Mutations in a nanobody designed against a Coprococcus XRE family regulator

The starting design is a 126-residue nanobody (VHH), modelled against a largely helical patch of an XRE family transcriptional regulator from Coprococcus. The target sequence may represent one domain of that protein.

Target: MNSVIIGQRIKDARKSMNLTQKELGYLIYADGKYISRLENGGSLPSLKRLVLLSRVLNRTCDYFIWDIDVMEEDVTPREEIVIRDEQERKLLQLWREIC

Starting design: QVQLQESGGGLVQAGGSLTLSCAVSGLTSSIEAVGWFRQAPGKEREFVAAIIVIIGKTYYTDSVKGRFTISRDNAKNTVFLQMNSLKPEDTAVYYCAASTLRLGAWIQDPSLWSYWGQGTQVTVSS

In silico complex, binder last:
């Protein structure tokens, strides 16, 4: 799942800087629950939050989205969320174009 | 509209201690971090330590870890740098600085700090 992969990359970068989820949340104008949700693949960051993560963690946006297929369908079967998958695909594609 | 005033510098023997103070005044509600930089003669200004005001997280450059401690007195808008086990290489002008940004990995970059004090001399004799 793209959101799980991105979440793991956020977690790895956070740990490399010795930040707690609360501390990272503060630095990007969010909270620790939001960081936990991102790291577990429960959501994708907005463009604003992705830019803040990139700055705070000193990683390019590409670090988070490298080698993911923005055209790839989510391999997890979640039929009721076809619209959600489409929105996620559009968001990831925008990130690649901006980043 | 934010003013920083350092105090506590001076001459000290190697192995000694000093406490620097930075009084922060003016429009302080926008300040996200307060820190210390130092500049030795002929060298560039370098990061020493910082504290993130709201969350209290501290950062130190490697050469001062275990010897220097940054702290803050919220009631007085004062930030302190306790310097222990001083060495001649700690000799420098020490500047208090403040930033309006949540800096994270970029905390050591002086160009991202908006407000600066006038500096206080610390001299460590051998």
């Amino acid at each position: 799942m793209n959101s799980v992969i991105i979440g793991q990359r956020i977690k790895d970068a956070r740990k490399s800087m010795n930040l707690t989820q609360k501390e990272l949340g503060y630095l990007i104008y969010a909270d620790g629950k939001y960081i936990s949700r991102l790291e577990n693949g429960g959501s994708l960051p907005s463009l604003k939050r992705l830019v803040l993560l990139s700055r705070v963690l000193n990683r390019t946006c590409d670090y988070f989205i490298w080698d993911i297929d923005v055209m790839e369908e989510d391999v997890t079967p979640r039929e009721e969320i076809v619209i959600r998958d489409e929105q996620e695909r559009k968001l990831l594609q925008l990130w690649r174009e901006i980043c | 509209q934010v003013q920083l005033q350092e105090s506590g510098g001076g001459l000290v023997q190697a192995g000694g201690s000093l406490t620097l103070s930075c009084a922060v005044s003016g429009l302080t509600s926008s300040i996200e971090a307060v820190g210390w930089f130092r500049q030795a003669p002929g060298k560039e200004r370098e990061f020493v330590a910082a504290i993130i005001v709201i969350i209290g997280k501290t950062y130190y450059t490697d050469s001062v870890k275990g010897r220097f401690t940054i702290s803050r007195d919220n009631a007085k808008n004062t930030v302190f740098l306790q310097m222990n086990s001083l060495k001649p290489e700690d000799t420098a002008v020490y500047y208090c600085a403040a930033s309006t940004l949540r800096l994270g990995a970029w905390i050591q970059d002086p160009s991202l700090w908006s407000y600066w004090g006038q500096g206080t001399q610390v001299t460590v004799s051998s």

Numbering is sequential along each chain, with no antibody scheme applied. The binder's E32 (CDR1), I52, I54 and I55 (CDR2) and R102 (CDR3) gather around target Y26, while its K57 pairs with target E23. Farther along CDR3, A105 and W106 meet target M17, R55, V56 and N58. All structures and effects on binding are computed estimates, not measurements. Each variant is made from, and compared with, the baseline, meaning the best design so far. Mutations always refer to the binder.

Swapping in I55V is predicted to leave the nanobody a weaker binder. In CDR2, I55 rests against target E23 and Y26, whereas the variant cannot be placed reliably. Valine is one carbon shorter and may fill this surface less well.

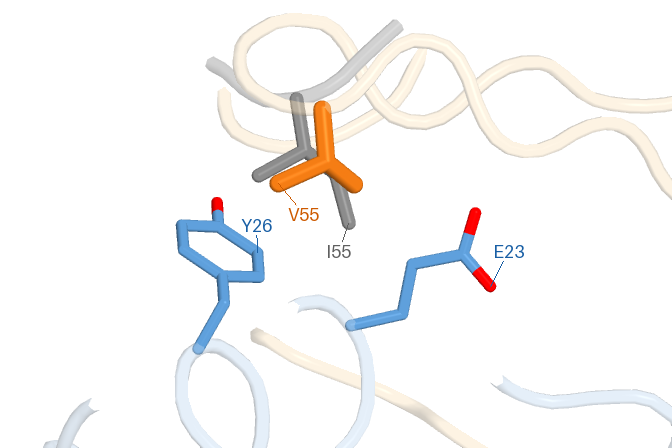
I55V beside target E23 and Y26, with the old side chain gray, the new one orange and target residues blue. Only one of the repeated predictions is pictured each time, with dashes for its possible hydrogen bonds; the text follows the consensus of the predictions, so the two can differ.

In this binder, R102Q with A105G is expected to reduce binding sharply. R102 hydrogen-bonds to the backbone of target Y26 and lies along Y26, L27 and Y29, while A105 touches target M17 and N58 and makes a backbone hydrogen bond with V56. The variant has no dependable pose. Shorter reach at 102 or a more flexible loop at 105 could be responsible.

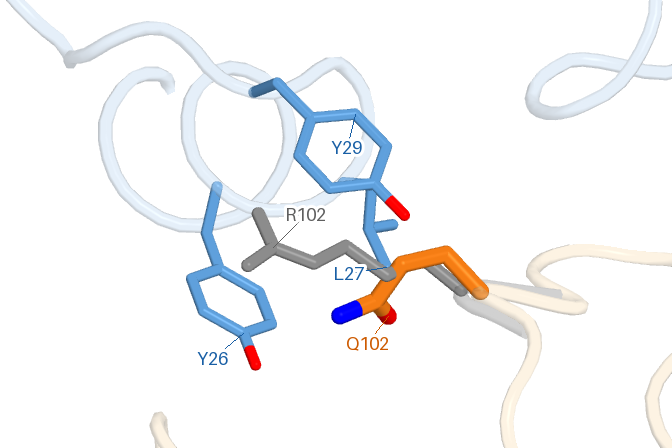
R102Q near target Y26, L27 and Y29, with the variant laid onto the earlier pose.

Carrying K57V and R102G, the binder is predicted to attach far less firmly. Valine cannot reproduce the salt bridge from K57 to target E23 or its hydrogen bond to the N18 backbone, and glycine removes the side chain at 102. The binding mode becomes uncertain, and the blame cannot be divided between the mutations.

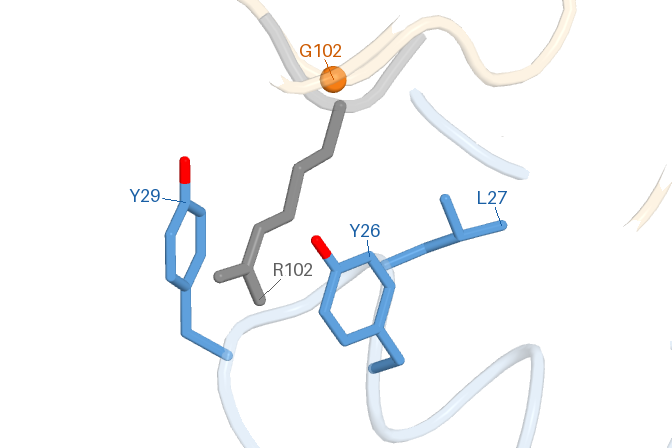
R102G near target Y26, L27 and Y29, with the variant laid onto the earlier pose.

R102W with L103M, compared with the baseline, is predicted to reduce affinity greatly, and no clear pose emerges. L103 only grazes target V56, so losing the arginine is the likelier cause, although this variant does not isolate it.

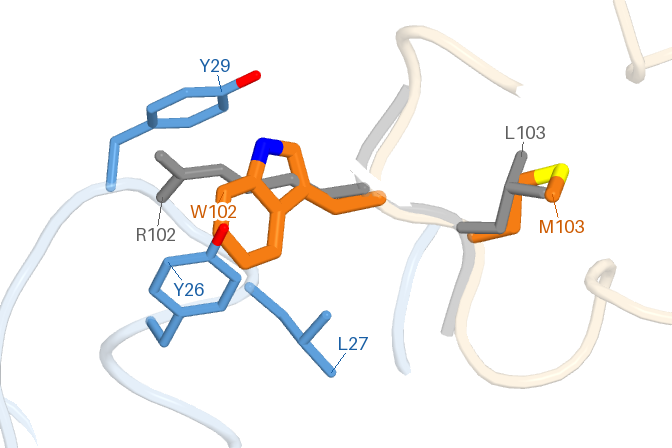
R102W and L103M with target Y26, L27 and Y29, the variant laid onto the earlier pose.

Versus the baseline, the Y59W variant is probably the stronger binder. In CDR2, Y59 only brushes target L19 and L27, whereas tryptophan settles against L19. The larger ring plausibly covers more of this hydrophobic side chain. Y59W is carried forward.

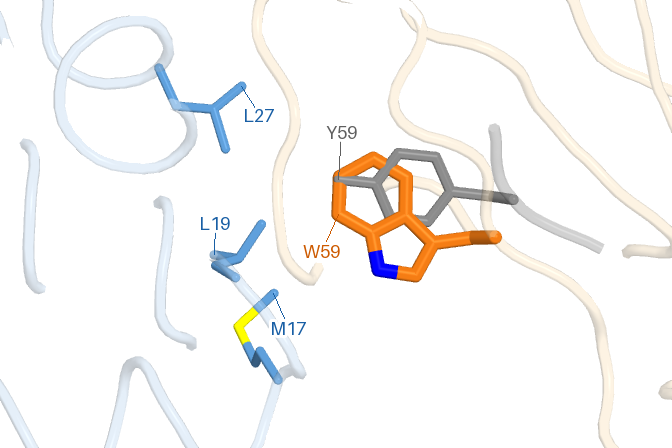
Y59W with target M17, L19 and L27.

Predicted affinity following E32H turns out lower. Histidine, like glutamate, hydrogen-bonds to target Y26, so the contacts alone do not explain the loss. A charged carboxylate may be the better partner for the tyrosine hydroxyl.

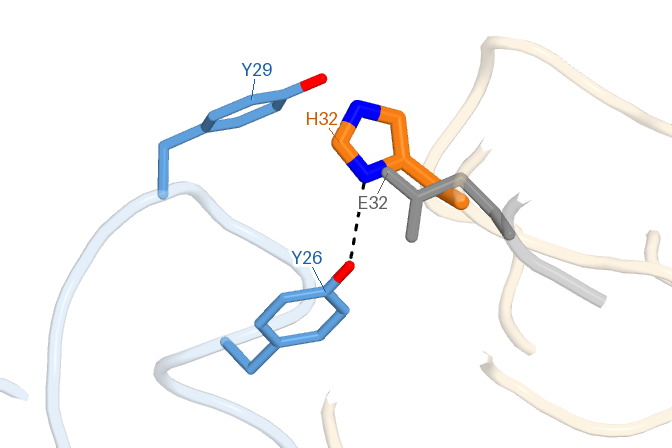
E32H with target Y26 and Y29.

Swapping in L103V is expected to weaken binding. The leucine's light contact with target R55 and V56 disappears, and binder W106 no longer rests on target N58. A β-branched residue here may shift the neighbouring stretch of CDR3.

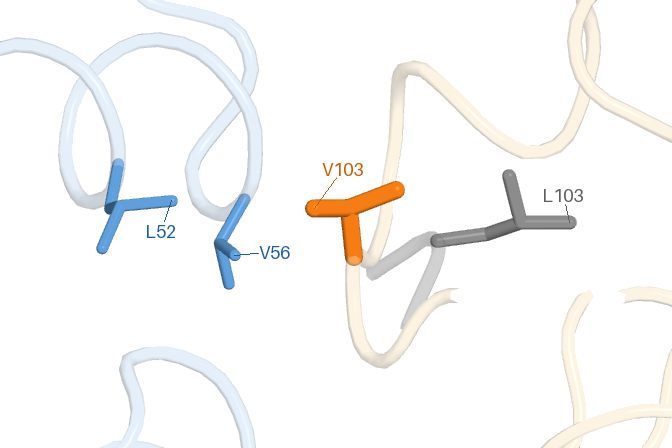
L103V with target L52 and V56.

In this binder, I55H is predicted to reduce binding severely. The isoleucine's packing against target E23 and Y26 gives way to an unresolved pose. A flat, polar ring seems a poor substitute for a hydrocarbon side chain here.

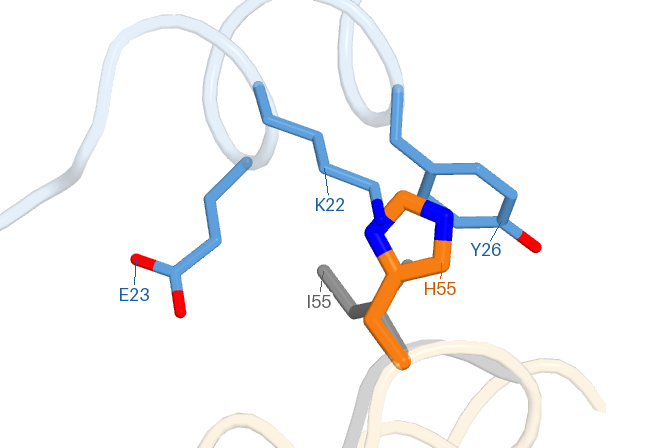
I55H near target K22, E23 and Y26, with the variant laid onto the earlier pose.

Carrying I55Y and A105F, the binder is expected to attach less firmly. Tyrosine still meets target E23 and Y26. Phenylalanine keeps the backbone bond to target V56 and the contact with N58, but loses the alanine's contacts with target M17 and L57. The salt bridge from binder K57 to E23 also goes, as does the packing of binder W106 on N58. Either ring could be displacing its neighbours.

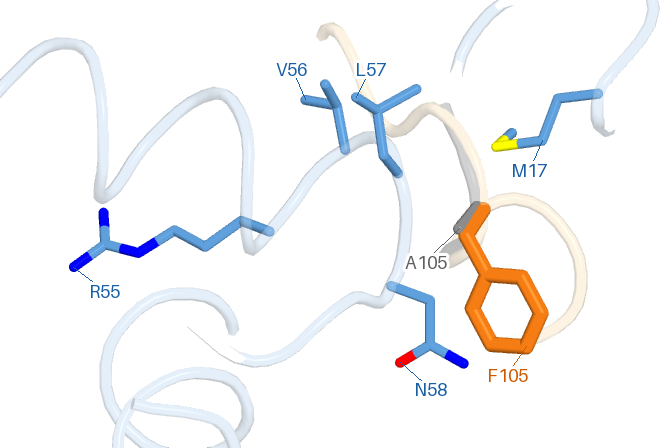
A105F with target M17, R55, V56, L57 and N58, the old binder laid onto the new pose.

G104V, compared with the baseline, is predicted to reduce affinity. The CDR3 glycine skims target M17, L27 and V56, and valine makes firmer contact with L27. However, binder W106 loses both its hydrogen bond to the target R55 backbone and its contact with N58. The loop may need glycine's small size or backbone freedom to seat the tryptophan.

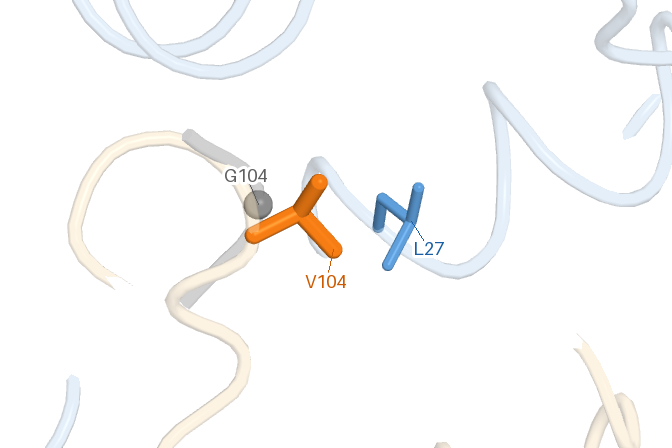
G104V beside target L27, with the old binder laid onto the new pose.

Versus the baseline, the variant combining L103Y and G104V is probably the weaker binder. Tyrosine finds no lasting contact, and valine now leans on target V56. Binder A105 loses target M17 and its backbone bond to V56, while W106 loses N58. Again, a contact gained at 104 comes with losses farther along the loop.

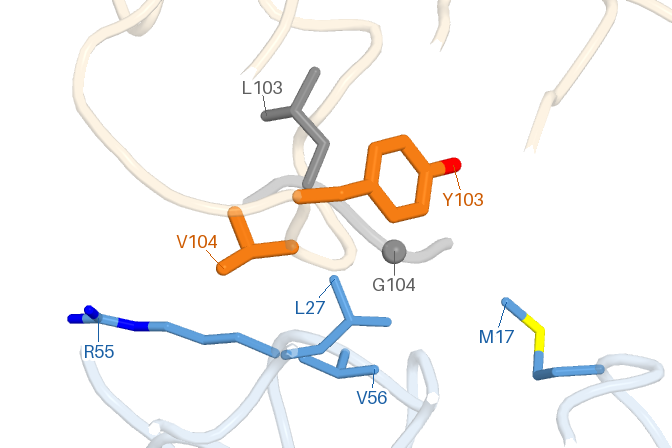
G104V and L103Y with target M17, L27, R55 and V56.

Predicted affinity following R102Y turns out far lower, and the variant has no well-defined pose. This mutation isolates position 102. Together with the glutamine, glycine and tryptophan variants, it suggests that the site suits a long, flexible side chain that can lie across target Y26, L27 and Y29 while donating a hydrogen bond to the backbone.

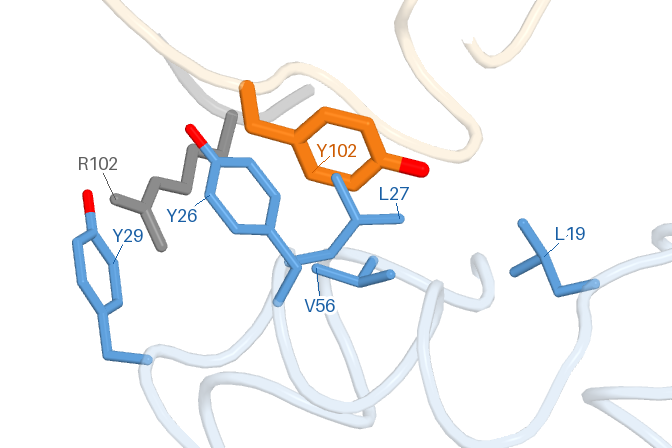
R102Y near target L19, Y26, L27, Y29 and V56, with the variant laid onto the earlier pose.

Swapping in L112E is predicted to leave the nanobody a stronger binder. The CDR3 leucine has no persistent contact, but glutamate forms a salt bridge with target R55. This gives a complementary charge to an arginine that binder W106 already touches. L112E joins Y59W in the baseline.

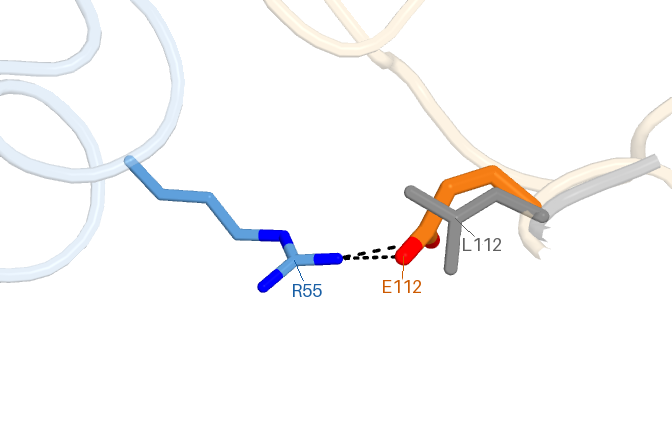
L112E with target R55.

In this binder, V53L is expected to leave binding about the same. Neither side chain at this CDR2 position makes sustained contact with the target, which probably explains the tolerance. The baseline keeps valine.

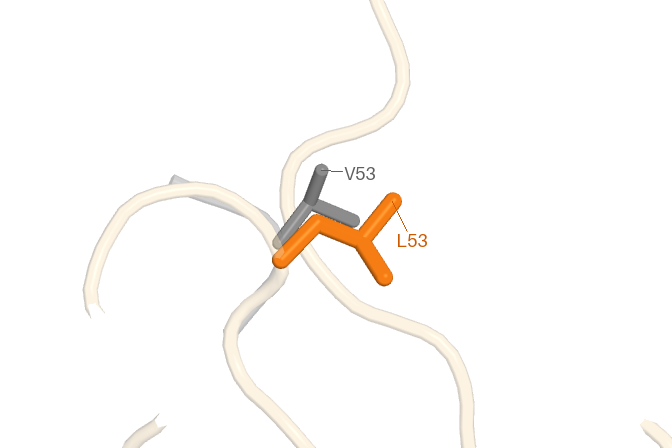
V53L, with no target residue close enough to be drawn.

Carrying E32M, the binder is predicted to attach much less firmly. The hydrogen bond to target Y26 is replaced by a glancing contact. Histidine keeps that bond and costs less, which suggests that this position needs a polar partner for the tyrosine.

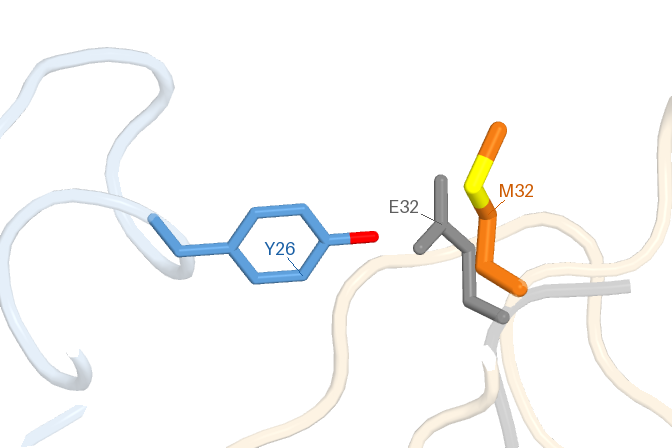
E32M with target Y26.

E112R, compared with the baseline, is predicted to reduce affinity. The salt bridge to target R55 is lost, the new arginine finds no stable partner, and binder W106 slips off target N58. Like charges may repel here, consistent with a preference for an acidic residue.

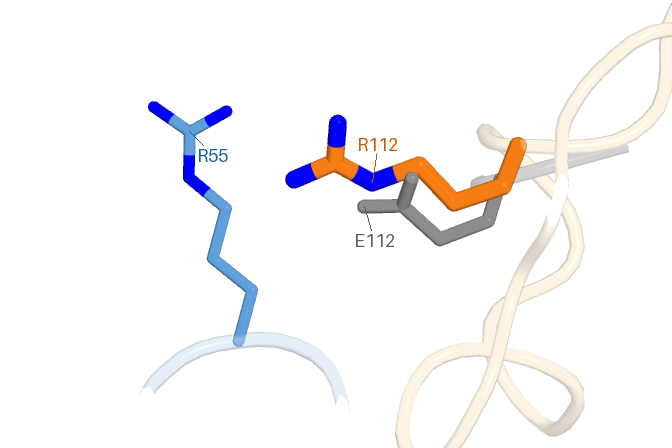
E112R with target R55.

Versus the baseline, the I52F variant is probably the weaker binder. Isoleucine sits against target Y26, whereas phenylalanine contacts L27 instead. The ring may be too bulky for the isoleucine's place in the cluster around Y26.

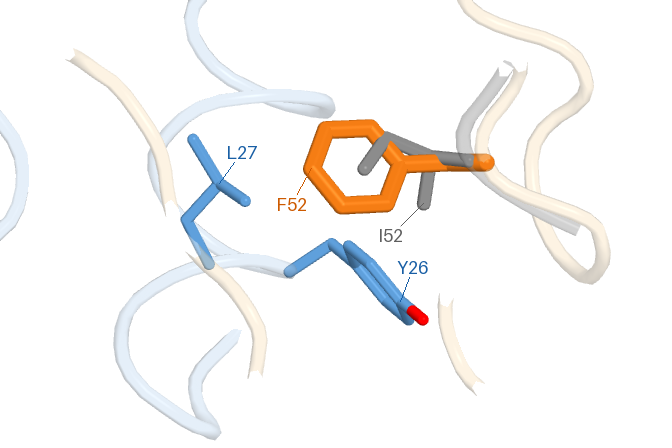
I52F with target Y26 and L27.

Predicted affinity following V53P with I54Q turns out higher. Proline, like valine, stays clear of the target, glutamine retains the isoleucine's contact with target Y26, and binder W59 loses its packing on target L19. These contacts do not explain the gain. Proline might stiffen CDR2, or glutamine might suit a partly exposed position, but neither can be credited alone. Both are carried forward.

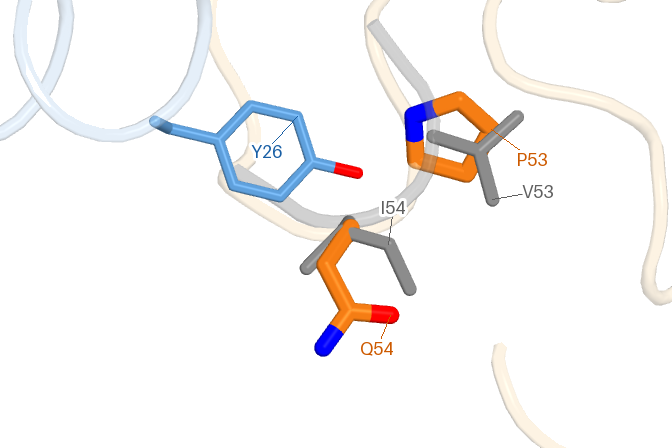
I54Q and V53P with target Y26.

The best design overall carries V53P, I54Q, Y59W and L112E. It is predicted to bind far better than the starting design, with moderate confidence in the modelled interface.

Final design: QVQLQESGGGLVQAGGSLTLSCAVSGLTSSIEAVGWFRQAPGKEREFVAAIIPQIGKTWYTDSVKGRFTISRDNAKNTVFLQMNSLKPEDTAVYYCAASTLRLGAWIQDPSEWSYWGQGTQVTVSS

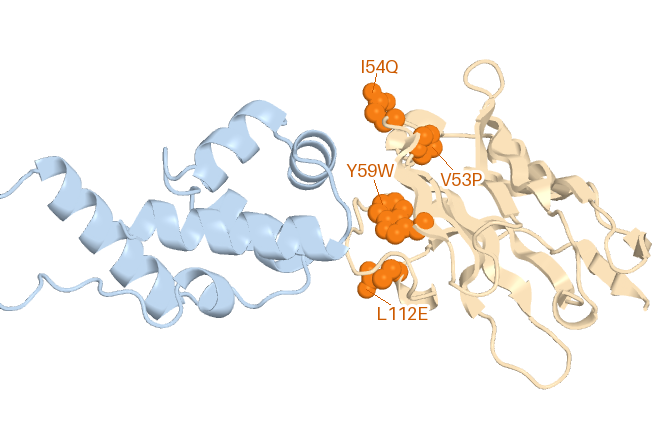
The final complex, with the target pale blue, the binder pale orange and side chains that differ from the start as orange spheres.

For this target, the predictions favor a binder that surrounds Y26 with both polar and hydrophobic contacts. On the binder, this means glutamate at 32 for the hydrogen bond, isoleucine at 52 and 55 for packing, and arginine at 102 to reach the target backbone. Glutamine at 54 is favored together with proline at 53. Complementary charges flank this cluster, with binder K57 meeting target E23 and binder E112 meeting target R55. Tryptophan is preferred to tyrosine at 59, although its contact with target L19 does not persist in the final design.

In CDR3, the predictions favor keeping L103, G104 and A105, which appear to hold the loop backbone against target V56 and seat binder W106 on target R55 and N58. They argue against replacing R102, putting a nonpolar residue at 32 or a positive charge at 112, shortening I55 or making it polar, and adding bulk at 52 or 104. A new contact appears to be worth little when it displaces those already in place.